# Fitting a nanobody to a bacterial HIT domain

How can one small binder satisfy a surface where oily side chains, opposite charges and exposed backbone lie side by side? That is the problem at this site on a HIT domain-containing protein from an Oceanospirillaceae bacterium. Every structure and outcome here is computed, not measured.

Target sequence: MLAQPTDFHLDPRLEADCEFVVDLPISRLLLMNNASVPWFILVPRVDEATEMTHLAMPIQHQLLAEVNQVSQLLEQLYQPQNLNIGALGNVVSQLHIHVIGRFHSDPAWPSPVWGNLPNKPYIASELPKMLDKIRQRLG

Starting nanobody: QVQLVESGGGLVQAGGSLRLSCAASGFTFSISFMAWYRQAPGKEREWVAAIIVATGSTKYADSVKGRFTISRDNAKNTVYLQMNSLKPEDTAVYYCYVISRRSYWGQGTQVTVSA

Predicted structure:
């Protein structure tokens, strides 16, 4: 067997901290397991990508389209005050885009959520139903 | 397992046309991102054309706009690259690329455009 491209693998911290939602055309969609705010993460399934500039232009454009799709879903389901959208690669270097619903009442307001939320996982027995609802809205 | 089988490469005179095919299996074709890349001798592999299979939305590198067309046939799980008005600078190995469950490359098909 000839050498094959490096397989896409989700960073272990993302795998441990997040629930799988669905695969979009280029992104794996995850839900951060913290019920304090609605917090989605898109991970492009592109080998070795750590920065937006590593993606070919049509992949960057499609990634933005998927970020917008998730943003619209989040707005429809949760009606947040606004969104925070960003990529922070200092700890997890694999390229991943956060889309987070923010509320004046959320525990981190007005700060970014990183380091400013209580540990509040979703109730494990309720997660499958919630994830199925999200998948239905995306499909 | 995922398979990408390219065909349609060959030798053609400048100004001519070729149609490349990439037959795909082992993943859900309808929700994939598919693209063609090419690599000329001594150069970096470069993106040529891309398609979102679900919507049919397409994009092209500037060097091929107006000459190349990417398309799909959902019934055959196949993506095409129609290459018209070929130039010697189009000479390269052309690779099919897909993002599905993960990203995959085909083995490539040679296109040679003689002056």
């Amino acid at each position: 067997m000839l050498a094959q491209p490096t397989d896409f693998h989700l960073d272990p911290r993302l795998e441990a901290d997040c629930e799988f939602v669905v695969d979009l055309p280029i992104s794996r969609l995850l839900l951060m397991n913290n019920a304090s705010v609605p917090w989605f993460i898109l991970v492009p399934r592109v080998d070795e990508a750590t920065e937006m500039t590593h993606l070919a232009m049509p992949i960057q454009h499609q990634l933005l389209a998927e970020v917008n799709q998730v943003s619209q879903l989040l707005e429809q389901l949760y009606q947040p005050q606004n969104l925070n959208i960003g990529a922070l690669g200092n700890v997890v270097s694999q390229l991943h885009i956060h889309v987070i619903g923010r509320f004046h009442s959320d525990p981190a307001w007005p700060s970014p959520v990183w380091g400013n939320l209580p540990n509040k996982p979703y109730i494990a027995s309720e997660l499958p139903k919630m994830l199925d609802k999200i998948r239905q809205r995306l499909g | 397992q995922v398979q990408l089988v390219e065909s349609g490469g060959g030798l053609v005179q400048a100004g001519g046309s070729l149609r490349l095919s990439c037959a795909a299996s082992g993943f859900t074709f309808s929700i994939s991102f598919m693209a063609w890349y090419r690599q000329a001798p001594g150069k970096e592999r470069e993106w040529v054309a891309a398609i979102i299979v679900a919507t049919g939305s397409t994009k092209y590198a500037d060097s091929v706009k107006g000459r190349f067309t990417i398309s799909r046939d959902n019934a055959k799980n196949t993506v095409y690259l129609q290459m018209n008005s070929l130039k010697p600078e189009d000479t390269a190995v052309y690779y099919c690329y897909v993002i599905s469950r993960r990203s995959y490359w085909g083995q490539g098909t040679q296109v040679t455009v003689s002056a």

Numbering is sequential along each chain rather than following an antibody scheme. In the starting model, the binder's Phe33, Trp47, Ala50 and Lys59 gather around the target's Pro58, while its third binding loop, CDR3, reaches target residues 45 to 47. Each mutant is made from and compared with the best design so far, called the reference.

## Tryptophan in place of Ile31, phenylalanine in place of Arg101

For this mutant, we'd expect weaker binding than the reference's. Ile31 only grazes the target's Asp23 and Pro25, and Arg101 brushes its Phe8, Asp23, Arg28 and Arg45. The mutant has no reliable pose. Aromatic bulk may suit this partly charged area poorly, but neither replacement can be singled out.

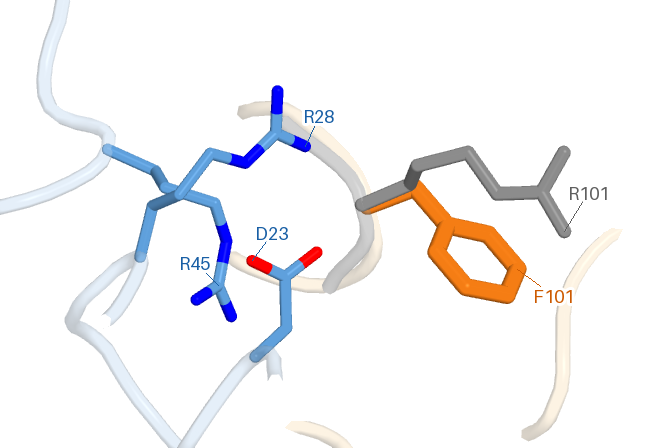
Phenylalanine in place of Arg101 near Asp23, Arg28 and Arg45, with the old side chain gray, the new one orange and target residues blue. In every panel, a dashed line is a polar contact in that particular model; the text goes by what most predictions agree on, which may be fewer bonds.

## Tyrosine in place of Ile52, valine in place of Ile99

This pair is predicted to make a much worse binder. Ile52 rests against the target's Gln62, and Ile99 nestles among its Ile26, Arg45, Val46 and Ile59. No convincing complex emerges afterward. Valine, one carbon shorter, may underfill that largely oily patch, though the tyrosine could also contribute.

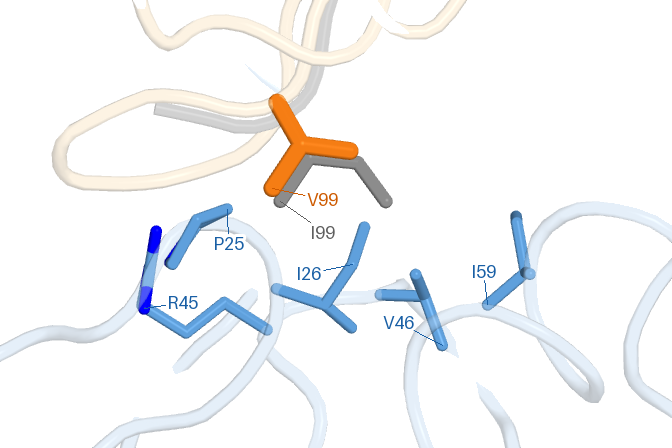
Valine in place of Ile99, with the target's Ile26, Arg45, Val46 and Ile59.

## Asparagine in place of Ile99, methionine in place of Arg102

The mutant is expected to bind far less avidly than the reference, and its placement is uncertain. Asparagine brings a polar amide to Ile99's nonpolar surroundings, while methionine removes the charge of Arg102, which lies against the target's Asp7 and Phe8. Either could be costly.

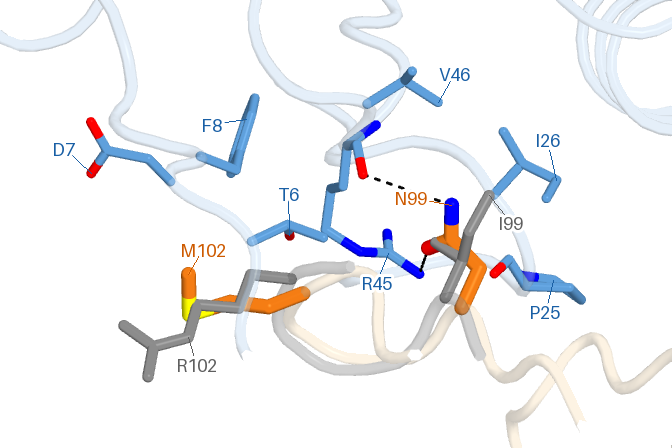
Asparagine at 99 and methionine at 102, with the target's Asp7, Phe8, Ile26 and Val46.

## Arginine in place of Phe33

We'd expect much weaker binding here. The phenylalanine ring covers the target's Ile26, Pro58 and Ile59, none of which can compensate a buried charge. That mismatch plausibly explains why the arginine mutant finds no dependable pose.

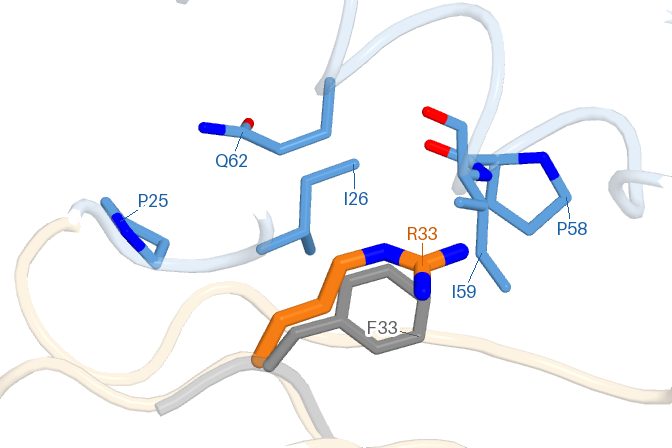
Arginine in place of Phe33, laid onto the earlier pose beside the target's Ile26, Pro58 and Ile59.

## Leucine in place of Ile99

This is modelled as a far poorer binder, again without a trustworthy pose. Leucine matches isoleucine in size and oiliness but branches one carbon farther from the backbone. This lone replacement suggests that the patch around the target's Ile26 and Val46 demands a particular shape.

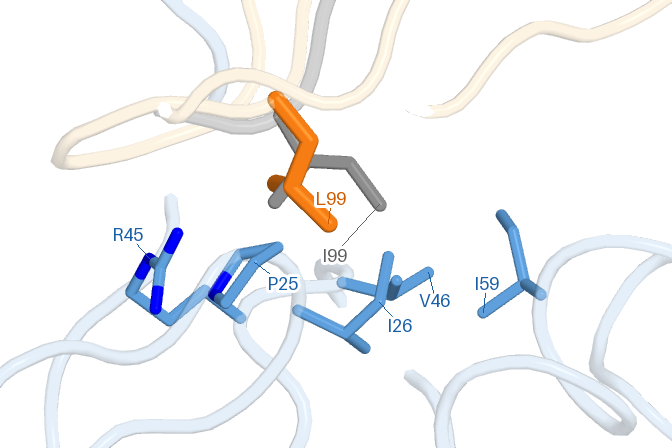
Leucine in place of Ile99 among the target's Ile26, Arg45, Val46 and Ile59.

## Histidine in place of Tyr97

The histidine mutant is predicted to hold the target far less tightly. Tyr97 makes only glancing contact with the target's Val46 and Ile59, which hardly explains the loss of a credible pose. A smaller, more polar ring may suit these neighbors poorly or support CDR3 less well.

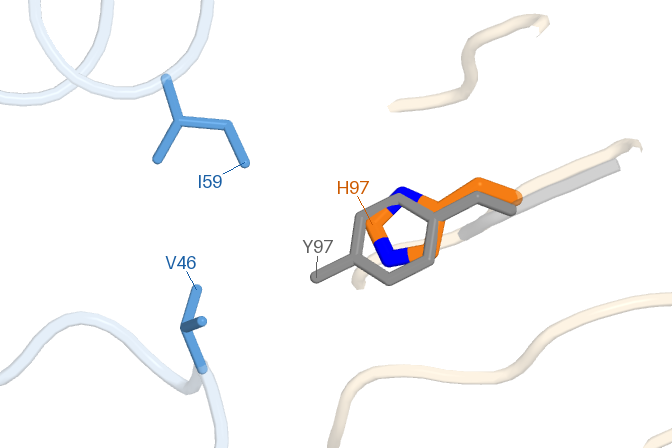
Histidine in place of Tyr97 near the target's Val46 and Ile59.

## Aspartate in place of Phe29

For this mutant, we'd expect much stronger binding, and it becomes the reference. Neither residue touches the target steadily, so the effect appears indirect, perhaps through reshaping the first binding loop, CDR1. The binder's Ser32 gains a hydrogen bond to the target's Pro25 backbone, and its Gln3 and Leu4 meet the target's Leu2 and Ala3, respectively. Ile99 loses contact with the target's Ile59.

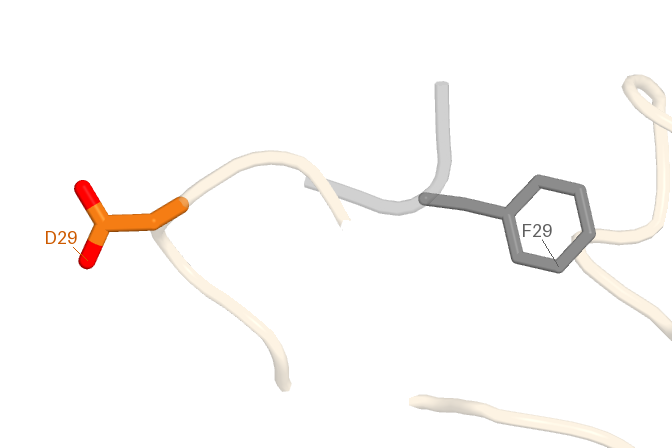
Aspartate in place of Phe29, with the earlier binder laid onto the mutant's pose and no target residue close enough to draw.

## Leucine in place of Ile99, tyrosine in place of Ser100

Together these are predicted to give a much worse binder. In the reference, Ile99 sits against the target's Ile26 and Arg45, and the Ser100 backbone hydrogen-bonds to that arginine. The mutant cannot be placed reliably. Leucine alone was already unfavorable in the starting design, so this says little about the tyrosine.

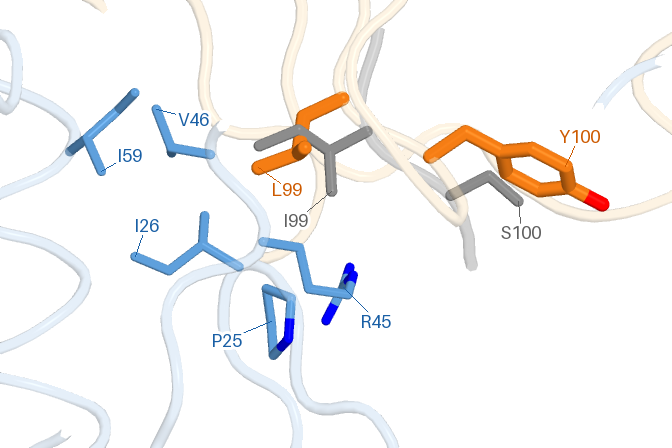
Leucine at 99 and tyrosine at 100, with the target's Ile26, Arg45 and Val46.

## Phenylalanine in place of Tyr104

The mutant is expected to bind about as well as the reference, which stays unchanged. The ring keeps its contact with the target's Ala3 and adds one with Pro5, suggesting that the hydroxyl contributes little.

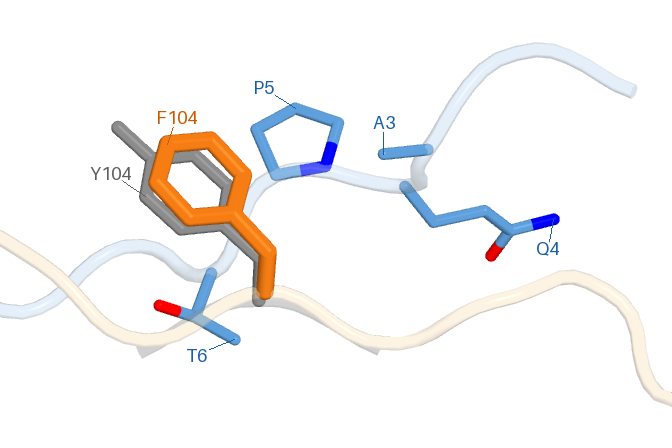
Phenylalanine in place of Tyr104 beside the target's Ala3 and Pro5.

## Lysine in place of Tyr104

With lysine, we'd expect weaker binding. It leaves the target's Ala3 and forms a salt bridge with Asp7. Meanwhile, the binder's Gln3 and Leu4 lose their target contacts, and the Ser103 backbone loses a hydrogen bond to the target's Thr6. The new ion pair apparently cannot repay those losses.

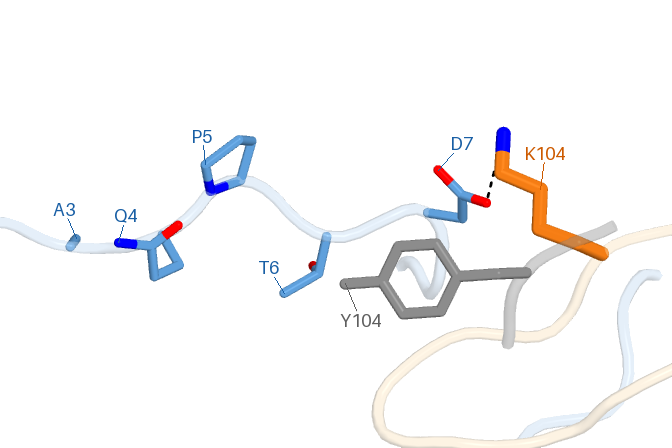
Lysine in place of Tyr104, with the target's Ala3, Thr6 and Asp7.

## Proline in place of Arg101

The predicted result is a far worse binder. Arg101 hydrogen-bonds through its backbone to the target's Arg28, despite their like charges lying close. Proline would remove that repulsion, yet no reliable pose results, perhaps because its ring restricts the backbone shape that CDR3 needs.

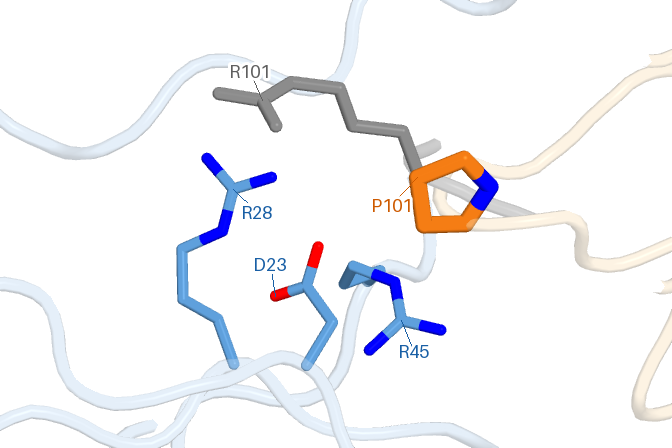
Proline in place of Arg101 near the target's Asp23, Arg28 and Arg45.

## Leucine in place of Ile52

This mutant is predicted to bind more avidly and becomes the reference, retaining Asp29. Both side chains lean on the target's Gln62, so the contacts do not explain the gain. Leucine's branching may simply fit better against this helix.

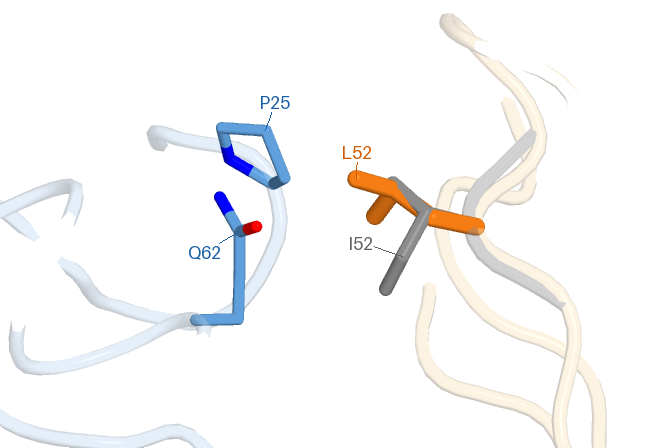
Leucine in place of Ile52, with the target's Pro25 and Gln62.

## Leucine in place of Ser32

Here we'd expect much weaker binding. Ser32 fits against the target's Pro25 and hydrogen-bonds to its backbone. Leucine has no hydroxyl and needs more room, either of which could explain the absence of a convincing pose.

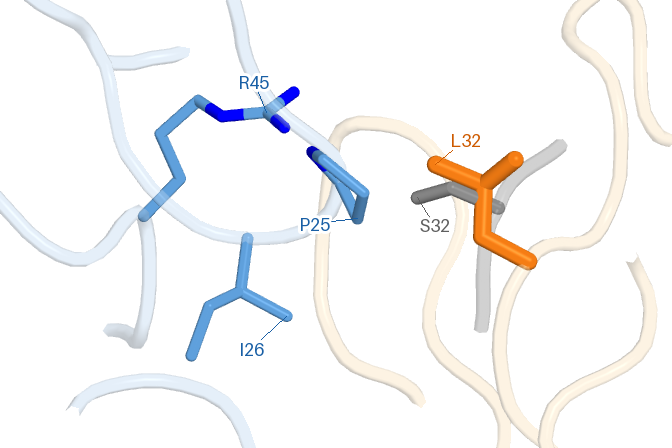
Leucine in place of Ser32 beside the target's Pro25, Ile26 and Arg45.

## Tyrosine in place of Leu52, phenylalanine in place of Tyr97

This pair is modelled as making a better binder, and both replacements enter the reference. Position 52 trades the target's Gln62 for Pro58, where tyrosine both rests against the residue and hydrogen-bonds to its backbone. Phe97 keeps Tyr97's contact with the target's Ile59. Both fits are chemically sensible, but the credit cannot be divided. Tyr52 also appeared in the unfavorable mutant with Val99, a reminder that a pair's outcome need not describe each member.

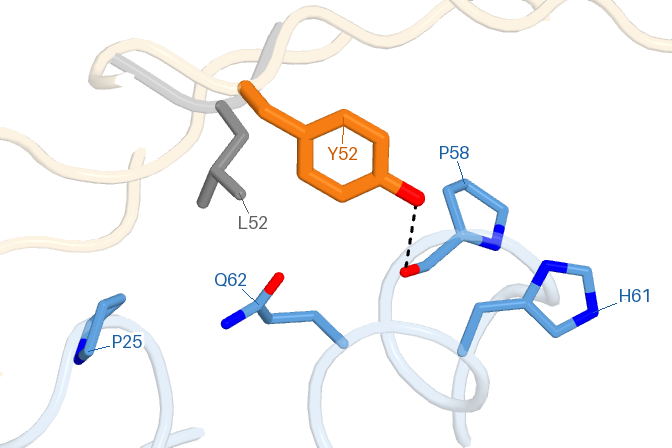
Tyrosine in place of Leu52 near the target's Pro58, His61 and Gln62.

## Leucine in place of Arg102

The leucine mutant is predicted to bind less avidly, so the reference stands. Arg102 lies along the target's Pro5, Thr6 and Phe8, hydrogen-bonds to the Pro5 backbone and forms a salt bridge with Asp47. Leucine merely skims the target's Phe8 and Arg45. The binder's Arg101 and Tyr104 gain contacts and Ser103 alters its bonding to the target's Arg45, evidently without making up the difference.

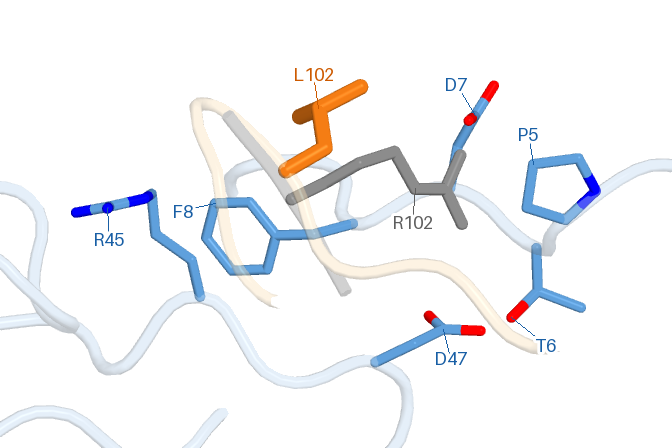
Leucine in place of Arg102, with the target's Pro5, Phe8, Arg45 and Asp47.

## What this target wants from a binder

The best design carries Asp29, Tyr52 and Phe97. Its interface is modelled with confidence, and its predicted binding is far stronger than the starting nanobody's.

Final nanobody: QVQLVESGGGLVQAGGSLRLSCAASGFTDSISFMAWYRQAPGKEREWVAAIYVATGSTKYADSVKGRFTISRDNAKNTVYLQMNSLKPEDTAVYYCFVISRRSYWGQGTQVTVSA

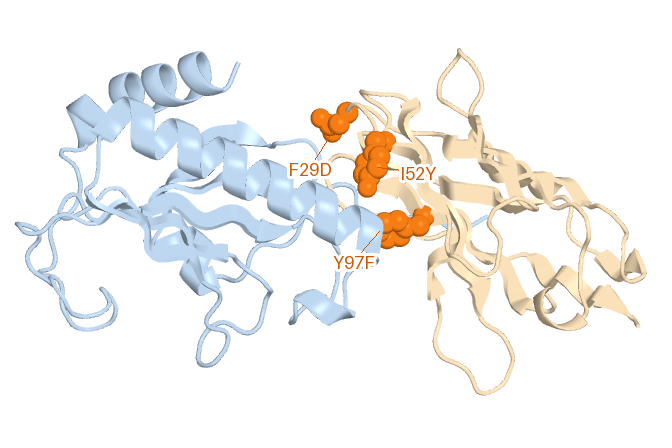
The final complex, with the target pale blue, the binder pale orange and side chains that differ from the start as orange spheres.

The predictions favor a largely nonpolar cover for the target's Pro58 and Ile59, built from the binder's Phe33, Trp47, Ala50, Tyr52 and Phe97. Position 99, against the target's Ile26 and Ile59, appears to need isoleucine, since every mutant changing it fares much worse.

Around that core, they favor polar groups with specific partners: Ser32 and Tyr52 for the target's backbone, Arg102 for its Asp47, and the CDR3 backbone for its Arg45. An aromatic ring suits position 104, and aspartate at 29 seems to help without touching the target.

The models argue against charge at 33, histidine at 97, leucine at 32 or 102, proline at 101, and a salt bridge at 104 gained at the expense of neighboring contacts.